# Reading a nanobody interface on a helix-turn-helix regulator

The surface to picture is a mixed one: greasy and aromatic side chains from two loops, edges of several helices with charged and polar groups among them, and a polar, lysine-bearing tail. It belongs to a helix-turn-helix transcriptional regulator from Thermoactinomycetaceae, a member of a family best known for binding DNA. The binder that covers it is a nanobody, a single antibody domain that reaches its target mostly through three loops: CDR1, CDR2 and CDR3.

Everything here, structures and outcomes alike, is computed by a prediction model; nothing has been measured at the bench.

Target sequence: MNNWGMAIHREMKLNVTRSEFYDPTLSTPAARIRNTRLSRNMTIKELAELSGLTCEAISNIETNKHTPKMPTFRALAKSLKVPISYLGCFEILPEQTLGQKIKKARLFHGYNREEFAKRVGVNVRTLRLWEQDKVKPTGGNKDTLNRYMNILKSSPKT

Starting nanobody: DVQLVESGGGLVQPGGSLRLSCAASGRTFYDHIMGWFRQAPGKEREFVVAINFFGKTADAVSLEGRFTISRDNAKNTVYLQINSLRPEDTAVYYCASVLFSPEVELRSPSNWAYWGQGTLVTVSS

Predicted complex (target, then binder):
């Protein structure tokens, strides 16, 4: 056994980052919301009081009987003090196309299509067509969308 | 409009300790991963440590746990505690931030969206 081979192997291990950021068992909004509530030492009643939701609504969300709509995700994220994108599992959404990036950025900002269309200044049908890659945004809409897409802060796929 | 400003750098003796601060302005960062990098003279910028919104941390194993990150979301501030300082810790220390993604390679500076201007730490022999 030569010492050089052991040194290379040891150096490769030392260049590794020690990280506890990722937990693959938390792959659904239900699991993430429940785990976050428990990590904050909160009861369902306490979360209901903070979020303005009923205990039944929270229980149904945490048991995957009901998928939250965007206003509910916003209320939960604010009450639990975590990113809405984490609670919604939005980080796993694809961003290979412009439409996919637009949709992902909208969700990262915590908007449903109606809310986002109003903020951009277009009708909901136009936004839906953009997100489906059926129509490309032009002019000032492209610049506005680029500002919203900055939330993704990932390397562009070019 | 978004700024990260480091402070607390200076001259320290080997074996000493130092606490750096990174104040954020222009927005809140409670939903971001915050981290520290350093750049020694003639070297590339290297990852030191990061903290996520749960307070879970990640650090470079080669630094032997001497670097501890913490955050105070109410003050929009991140701290770096450096213990058992060595001359090789002499560097400009940079605060950085990036939005949550479990697939982000933390060691790559190009994956980090916001950067401070840096604060110099000098460990004299």
């Amino acid at each position: 056994m030569n010492n050089w081979g052991m040194a290379i192997h040891r150096e490769m291990k030392l260049n590794v980052t020690r990280s506890e950021f990722y937990d693959p068992t938390l792959s659904t909004p239900a699991a993430r919301i429940r785990n976050t509530r428990l990590s904050r030492n909160m009861t369902i009643k306490e979360l209901a009081e903070l979020s303005g939701l009923t205990c039944e609504a929270i229980s149904n969300i945490e048991t995957n009987k009901h998928t939250p709509k965007m206003p509910t995700f916003r209320a939960l994220a604010k009450s639990l003090k975590v990113p809405i994108s984490y609670l919604g599992c939005f980080e796993i959404l694809p961003e290979q196309t412009l439409g996919q990036k637009i949709k992902k950025a909208r969700l990262f900002h915590g908007y449903n299509r109606e809310e986002f269309a109003k903020r951009v200044g277009v009708n909901v049908r136009t936004l839906r067509l953009w997100e489906q890659d059926k129509v490309k945004p032009t002019g000032g809409n492209k610049d506005t969308l680029n500002r919203y897409m900055n939330i993704l802060k990932s390397s562009p796929k070019t | 409009d978004v700024q990260l400003v480091e402070s607390g750098g200076g001259l320290v003796q080997p074996g000493g300790s130092l606490r750096l601060s990174c104040a954020a302005s222009g927005r809140t960062f409670y939903d971001h991963i915050m981290g520290w990098f350093r750049q020694a003279p003639g070297k590339e910028r290297e990852f030191v440590v990061a903290i996520n919104f749960f307070g879970k941390t990640a650090d470079a194993v080669s630094l032997e746990g001497r670097f501890t990150i913490s955050r105070d979301n109410a003050k929009n501030t991140v701290y770096l505690q450096i213990n058992s300082l060595r001359p090789e810790d002499t560097a400009v220390y940079y605060c950085a931030s990036v939005l949550f993604s479990p697939e982000v390679e933390l060691r790559s500076p190009s994956n980090w969206a916001y950067w401070g201007q840096g604060t110099l730490v000098t460990v004299s022999s």

Residues are numbered sequentially along each chain, not by an antibody scheme.

On the target, one loop offers Glu20, Phe21 and Tyr22, another offers Val82 and Pro83, and nearby helices add Thr36, Arg40, Tyr86, Glu91 and Phe108. The tail runs from Lys153 to Lys157. In the starting model, the nanobody's Ile33, Ala50, Asn52, Ala58 and Leu106 gather around target Phe21. Its Phe53 and Phe54 cover Val82 and Tyr86, while CDR3 spreads across Tyr22, Glu91 and Phe108. Which of these side chains can change, and into what?

## 1. Leu99Phe, Pro102Arg and Arg107Lys

What happens when three CDR3 positions change together, one to a larger aromatic, one to a positive charge, and one from arginine to lysine?

Computed binding goes down, and the starting design remains the incumbent. Leu99 had rested against target Phe108; Phe99 sits against Ile151 instead. Pro102 had touched Tyr22 and Glu91, whereas Arg102 forms a salt bridge with Glu95. Arg107 gives up its contact with Asn15, and Lys107 finds no lasting replacement. The whole binding pose moves as well. One inference is that the new charge pair does not repay the contacts lost, though the three substitutions cannot be separated.

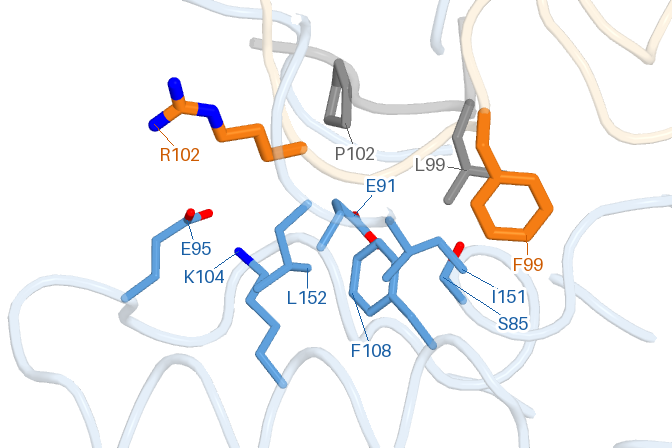
Leu99Phe and Pro102Arg in close-up, with the old binder laid onto the new pose: old side chains gray, new ones orange, and target residues including Glu91, Glu95, Phe108 and Ile151 blue. These views use one predicted model apiece and draw its polar contacts as dashes; the text follows the consensus of the predictions, so the two can differ.

## 2. Asp31Phe

Can a small, negatively charged residue in CDR1 give way to a large aromatic one?

The predicted effect is strongly negative, so the incumbent stays. Asp31 lies against target Pro83 in the incumbent. With Phe31, the model no longer settles on a trustworthy way for the two proteins to meet, so there are no new contacts to interpret. Losing the acid's charge may matter here, but that is only an inference.

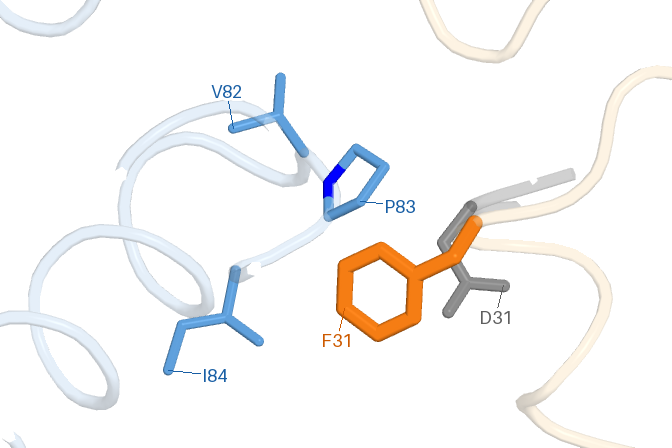
Asp31Phe, with the variant laid onto the earlier design's pose, near target residues Val82, Pro83 and Ile84.

## 3. Tyr30Glu and Pro102Ile

What if CDR1 trades an aromatic for an acid while CDR3 trades proline for isoleucine?

Predicted affinity is essentially unchanged, and the incumbent is kept. Tyr30 had covered target Val82; Glu30 only grazes Pro83. Ile102 holds on to Tyr22 but lets go of Glu91. Elsewhere, the binder's Arg27 gains a hydrogen bond to target Ser154, and the backbone of Thr57 gains hydrogen bonding to Glu20, including its backbone. These polar gains may offset the lost packing, which would fit a level result.

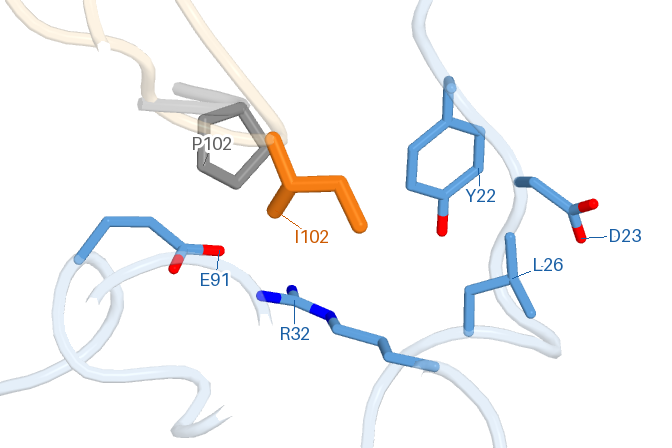
Pro102Ile beside target residues Tyr22 and Glu91, with Asp23, Leu26 and Arg32 also drawn.

## 4. Pro102Ile and Ala113Glu

Does the same isoleucine fare any differently when its partner is a new acid further along CDR3?

This pair is expected to reduce affinity severely, and the incumbent is unchanged. Before the substitutions, Pro102 touches target Tyr22 and Glu91, and Ala113 just brushes Lys153. Afterwards, no dependable complex is predicted. An acid near a lysine might sound attractive, yet it brings no visible benefit. Since Ile102 was tolerated alongside Glu30, suspicion leans towards Glu113, although no variant tests it alone.

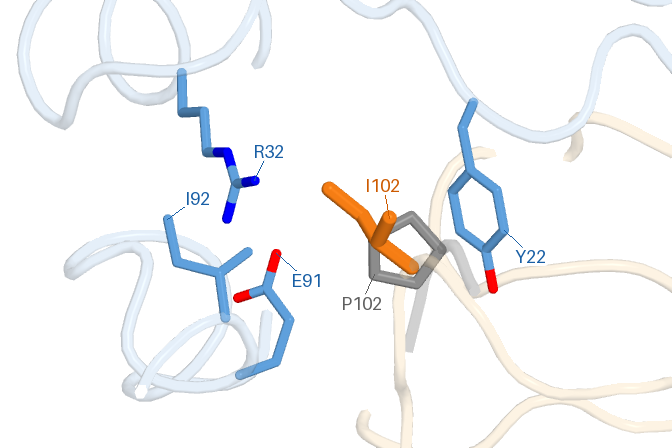
Pro102Ile in close-up, with target residues Tyr22, Arg32, Glu91 and Ile92.

## 5. Ala50Thr and Phe100Leu

How much depends on a tiny CDR2 residue staying tiny, and on a CDR3 aromatic staying aromatic?

Computed binding drops sharply when both change, leaving the incumbent in place. Ala50 sits against target Phe21, and Phe100 lies against Tyr86 and Glu91. In the variant, neither set of contacts survives in a reliable model. Leu100 is still greasy but lacks the aromatic ring, which may weaken its hold beside Tyr86. Thr50 could equally be responsible.

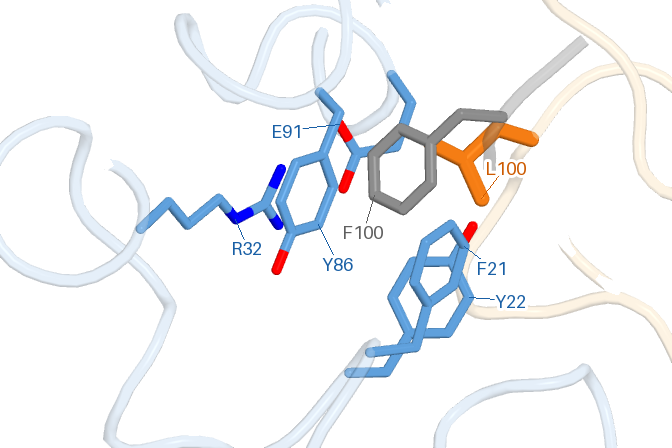
Phe100Leu among target residues Phe21, Tyr22, Arg32, Tyr86 and Glu91.

## 6. Asn52Gly and Thr57Ser

What becomes of CDR2 when one side chain is removed entirely and another loses a methyl group?

Predicted affinity is far lower, so neither substitution is carried forward. Asn52 covers part of target Phe21, and Thr57 makes slight contact with the same ring. With both trimmed, the model offers no pose worth trusting. Glycine has no side chain to lay against Phe21, which is a plausible cause, but the effect of Ser57 is not isolated.

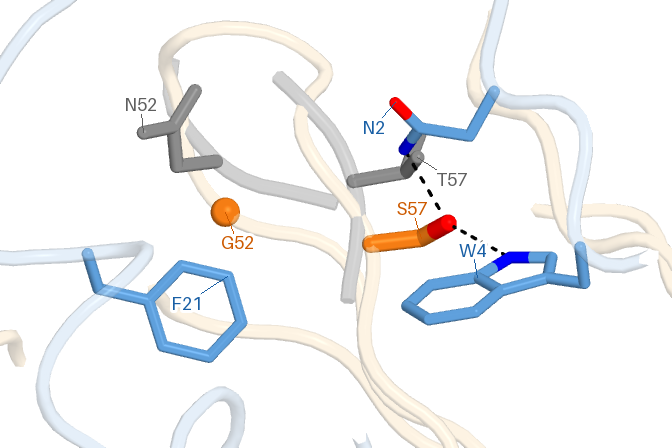
Asn52Gly and Thr57Ser near target Phe21, with Asn2 and Trp4 also drawn.

## 7. Phe54Leu

Can leucine stand in for phenylalanine at the tip of CDR2?

It can, according to the model: computed binding goes up, and this variant becomes the new incumbent. Curiously, the list of contacts gets shorter. Phe54 had touched target Thr36, Val82 and Tyr86, while Leu54 keeps only Tyr86. Contact for contact, then, the gain is unexplained. A smaller side chain that is still greasy may simply fit better here.

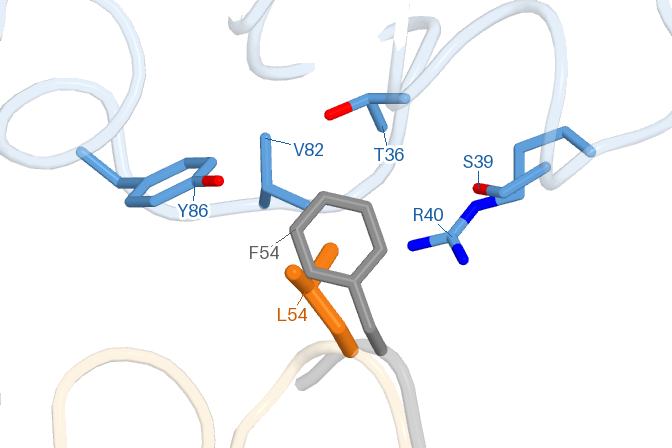
Phe54Leu beside target residues Thr36, Val82 and Tyr86, with Ser39 and Arg40 also drawn.

## 8. Asp31Pro and Ser101Tyr

With Leu54 in place, what do a proline in CDR1 and a bulky tyrosine in CDR3 do?

The predicted effect is heavily negative, and the Leu54 design remains the incumbent. Asp31 had been resting on target Pro83, and Ser101 on Pro156. Once both are replaced, the model cannot place the binder with any assurance. Proline removes the acid's charge, as phenylalanine did at this position, so the earlier inference still stands. The large Tyr101 is an equally open suspect.

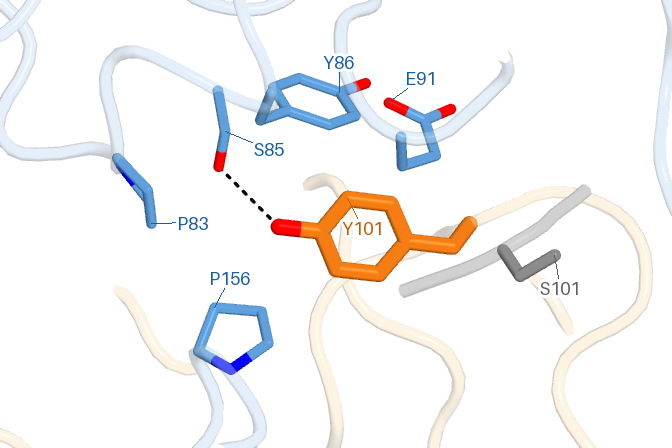
Ser101Tyr in close-up, with target residues Pro83, Ser85, Tyr86, Glu91 and Pro156.

## 9. Asp31Ala, Leu99Ile and Tyr114Lys

Would a gentler replacement at position 31 be accepted, here alongside a reshaped Leu99 and a lysine in place of Tyr114?

Together the three are expected to reduce affinity greatly, and the incumbent holds. In it, Asp31 meets target Pro83. Leu99 touches Phe108, Ser154 and Ser155, and shares a backbone-to-backbone hydrogen bond with Ser154. Tyr114 also hydrogen-bonds to Ser154 and lies against it. None of this can be traced in the variant, whose predicted pose is unreliable. Lys114 swaps an aromatic for a positive charge, a poor exchange if the ring matters, but the blame cannot be divided among the three.

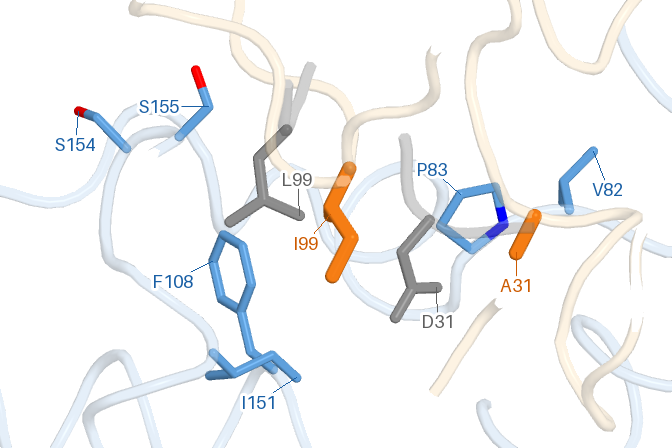
Asp31Ala and Leu99Ile near target residues Val82, Pro83, Phe108, Ile151, Ser154 and Ser155.

## 10. Val98Ile and Asn111Ser

What do two modest changes in CDR3 do, one adding a methyl group and the other shortening a polar side chain?

Predicted affinity is higher, and the pair is carried forward into a new incumbent. The local contacts do not advertise it. Val98 had packed against target Pro156, yet Ile98 only skims Ser155; Asn111 had brushed Pro156, Lys157 and Thr158, and Ser111 now merely grazes Ser155. The pose shifts, however. Leu99 gives up its packing and backbone hydrogen bond at Ser154 but reaches Leu152, and Ser101 leaves Pro156. Meanwhile Arg107 gains a salt bridge with Glu20. That pairing of opposite charges may help explain the gain, which belongs to the two substitutions jointly.

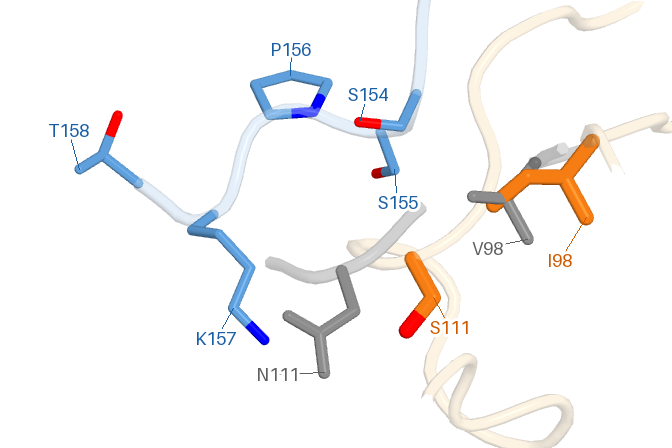
Val98Ile and Asn111Ser beside target residues Ser154, Ser155, Pro156, Lys157 and Thr158.

## 11. Asn52Asp

Position 52 in CDR2 has been emptied once; what if it keeps its size but takes on a negative charge?

Computed binding barely moves, so the incumbent is retained without this substitution. Asp52 still rests on target Phe21, as Asn52 did. Around it, the binder's Thr28 gains contact with Ile151, and Pro102 exchanges Glu91 for Ile92. Asparagine and aspartate are nearly the same size, which probably explains why the contact with Phe21 endures.

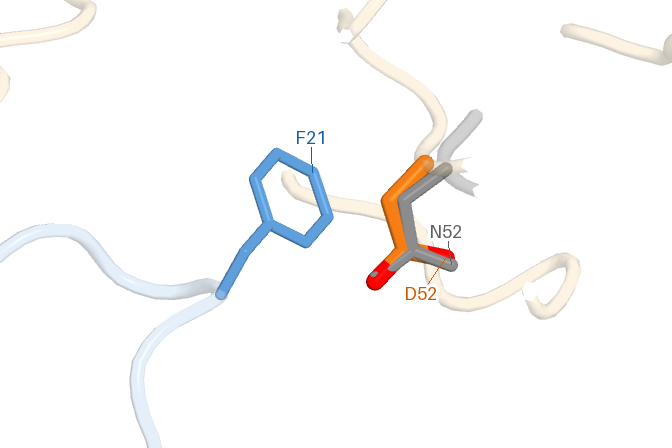
Asn52Asp against target Phe21.

## 12. Asn52Asp, Pro102Lys and Ser108Asp

And if Asp52 returns with two more charged residues, a lysine and an aspartate in CDR3?

This time the predicted effect is positive, and all three enter the new incumbent. Asp52 again lies on target Phe21. Lys102 keeps the backbone-to-backbone hydrogen bond with Ser19 and the contact with Tyr22 that Pro102 had, but loses Glu91. Position 108 has no steady target contact before or after. Nearby, Ala58 now touches Glu20 and Val104 touches Ser19. Asp52 alone made little difference, so the gain probably needs one or both of its companions. Lysine's positive charge may suit a region containing Glu91, though no salt bridge appears.

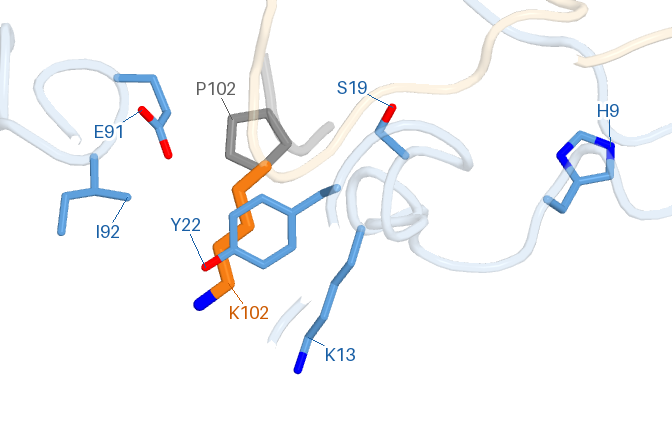
Pro102Lys among target residues His9, Lys13, Ser19, Tyr22, Glu91 and Ile92.

## 13. Val104Ile

Is there room for one extra methyl group in the middle of CDR3?

Predicted affinity is lower, and Val104 stays. Valine had combined packing against target Ser19 with a backbone-to-backbone hydrogen bond to Thr17. Isoleucine keeps the packing, but the hydrogen bond is gone. The likely inference is that the larger side chain disturbs how the backbone sits.

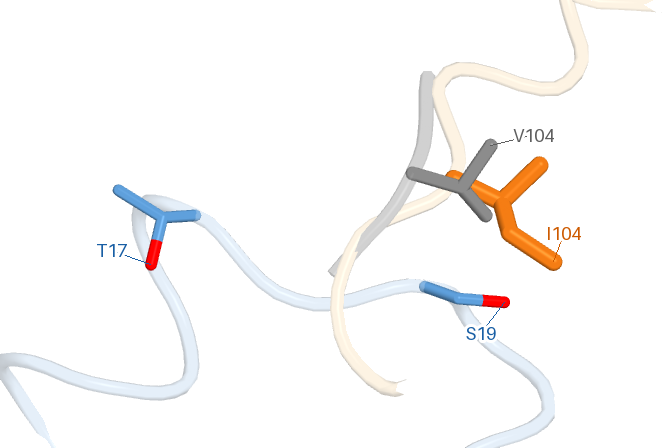
Val104Ile beside target residues Thr17 and Ser19.

## 14. Lys102His and Leu106Ile

Could histidine replace the recently added lysine while Leu106 becomes its isomer, isoleucine?

The pair is expected to reduce affinity, so the incumbent is kept. His102 preserves the backbone hydrogen bond with target Ser19 and the contact with Tyr22, and even adds Ile92. Ile106 continues to touch Glu20 and Phe21, just as Leu106 did. The one recorded loss is Ala58's contact with Glu20. Histidine is usually less positively charged than lysine, which may count against it, but Ile106 could also contribute.

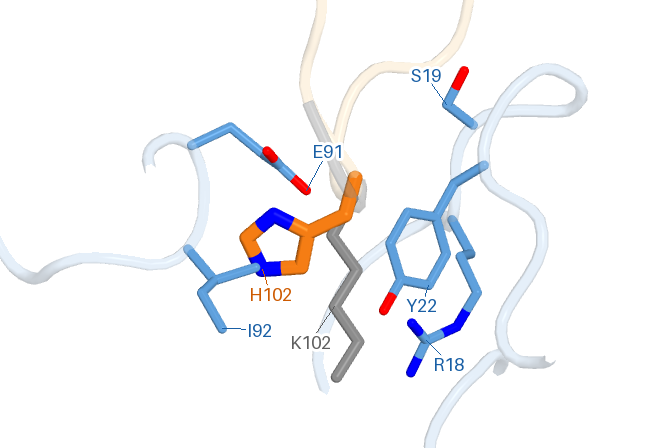
Lys102His near target residues Arg18, Ser19, Tyr22, Glu91 and Ile92.

## 15. Ile33Asn

What if the greasy CDR1 residue facing Phe21 turns polar?

Computed binding falls steeply, and Ile33 remains in the incumbent. Asn33 still touches target Phe21, so the contact survives in name, but the pose shifts around it. Phe53 loses its packing on Val82 and its backbone's hydrogen bond to Arg40, while Leu54 trades Thr36 for Val82. New contacts from Ser101 to Glu91 and from Tyr114 to Pro156 do not make up the difference. A polar amide is probably a poorer partner for an aromatic ring than isoleucine.

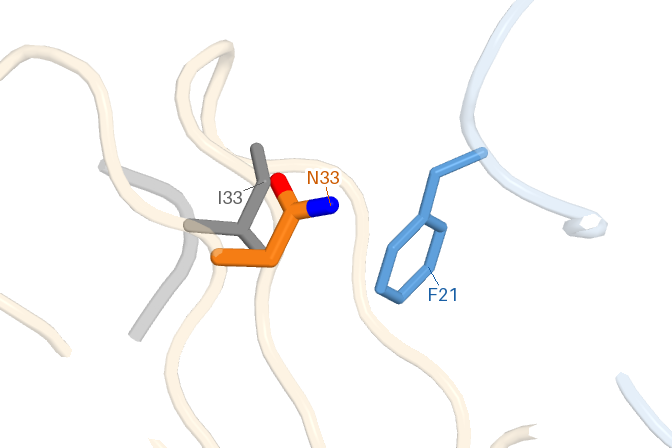
Ile33Asn against target Phe21.

## 16. Ala50Met and Ile51Trp

How does CDR2 respond when two neighbouring residues both become much larger?

The predicted effect is strongly negative, and the incumbent is unchanged. Met50 still reaches target Phe21, but Trp51 loses even the faint contact Ile51 had with it. The pose moves, and three contacts vanish: Leu54 with Thr36, Lys56 with Phe21, and Ala58 with Glu20. Asp31 gains Pro83, Leu99 gains Ile151 and Arg107 gains Val16, without rescuing the variant. The added bulk may push the loop out of place, though which residue is chiefly to blame is unknown.

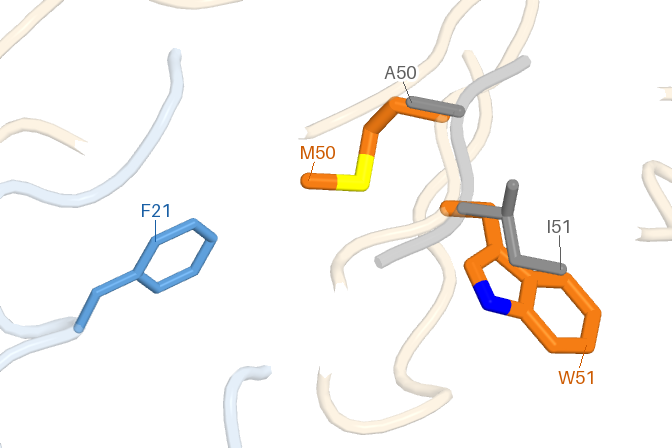
Ala50Met and Ile51Trp near target Phe21.

## 17. Phe53Trp, Lys56Leu and Ala58Ile

Suppose CDR2 becomes larger and greasier at three positions: does more hydrophobic surface mean a better grip?

Not here: predicted affinity is much lower, and none of the three is adopted. Most of the packing persists. Trp53 still covers target Val82, Pro83 and Tyr86, Leu56 still meets Phe21, and Ile58 still touches Glu20 and Phe21. What disappears is hydrogen bonding, both from the backbone of residue 53 to Arg40 and from the Lys56 side chain to the backbone of Glu20. Leucine cannot form that second bond, a likely part of the cost, but the three effects remain entangled.

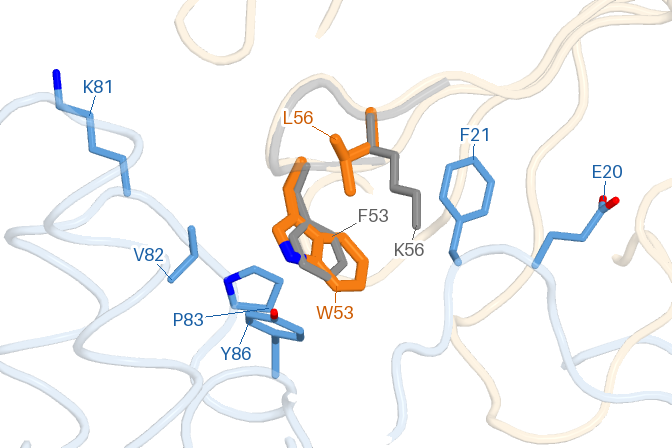
Phe53Trp and Lys56Leu among target residues Glu20, Phe21, Lys81, Val82, Pro83 and Tyr86.

## 18. Ile33Asp, Ser111Ala and Tyr114Ser

Could an acid at position 33 do better than the amide did, with two CDR3 side chains trimmed at the same time?

Computed binding again drops sharply, and the incumbent stands. Asp33 leaves target Phe21 for a salt bridge with Arg18. Ala111 makes only glancing contact with the tail, much like Ser111, while Ser114 loses Tyr114's packing on Lys153. In the shifted pose, Ala50 parts from Phe21, Leu54 from Thr36, and the backbone of Phe53 from Arg40. Tyr30 gains Val82, Asp31 gains Pro83, and Lys56 bonds to the backbone of Phe21. A charged group is probably ill suited to replacing isoleucine beside an aromatic ring, even with a salt bridge in return.

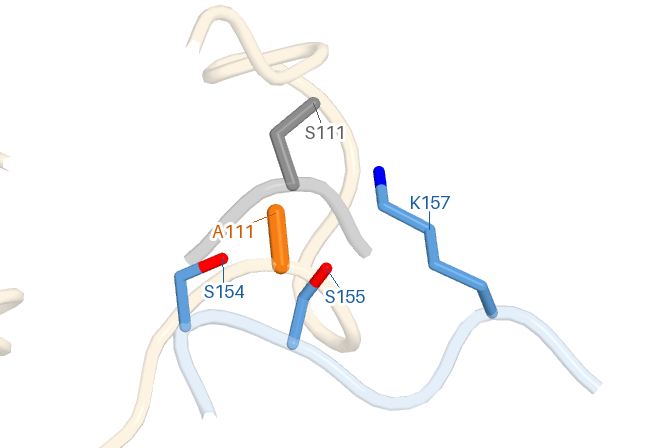
Ser111Ala beside target residues Ser154, Ser155 and Lys157.

## The design that remains

The overall best is the incumbent formed with Asn52Asp, Pro102Lys and Ser108Asp, which also carries Phe54Leu, Val98Ile and Asn111Ser. Its predicted affinity is far higher than that of the starting design, and its modelled interface is confident.

Final nanobody: DVQLVESGGGLVQPGGSLRLSCAASGRTFYDHIMGWFRQAPGKEREFVVAIDFLGKTADAVSLEGRFTISRDNAKNTVYLQINSLRPEDTAVYYCASILFSKEVELRDPSSWAYWGQGTLVTVSS

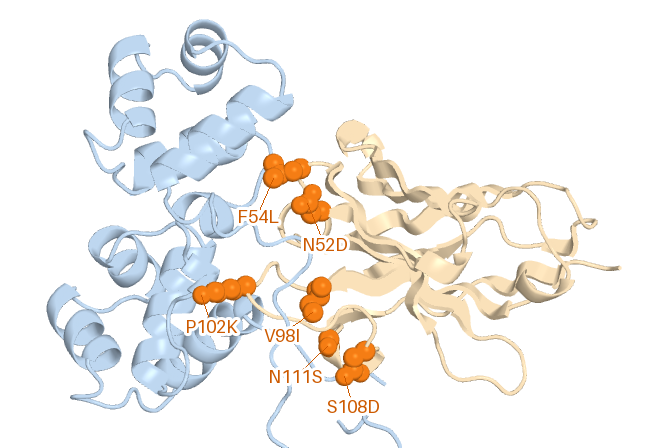
The whole final complex, with the target pale blue, the binder pale orange, and the side chains that differ from the start shown as orange spheres.

## What this target wants from a binder

The predictions favor a binder built around target Phe21. Position 33 should stay greasy: asparagine alone is costly, and aspartate fares badly in company. Position 50 seems to want a small residue, since threonine and methionine both appear in poor variants, each with a partner. At position 52, asparagine and aspartate both serve, while glycine is suspect.

Around Val82, Pro83 and Tyr86, the predictions favor Phe53 with leucine at position 54. Lys56 is worth keeping for its hydrogen bond to the backbone of Glu20, and bigger, greasier CDR2 side chains are best avoided.

In CDR3, valine at 104 is preferred to isoleucine. Lysine at 102 belongs to the best combination, although its own share is unproven, and arginine and histidine there both came in weaker variants. Arg107 offers a salt bridge to Glu20, while Phe100 and Tyr114 look worth preserving, with less certainty because their replacements were never tried alone.

Finally, Asp31 deserves caution. Phenylalanine fails there alone, and proline and alanine fail in company, even though the final model shows no lasting contact from this residue. The broader lesson the predictions favor is to match size and polarity to each site, because added bulk or a new salt bridge does not by itself ensure a better interface.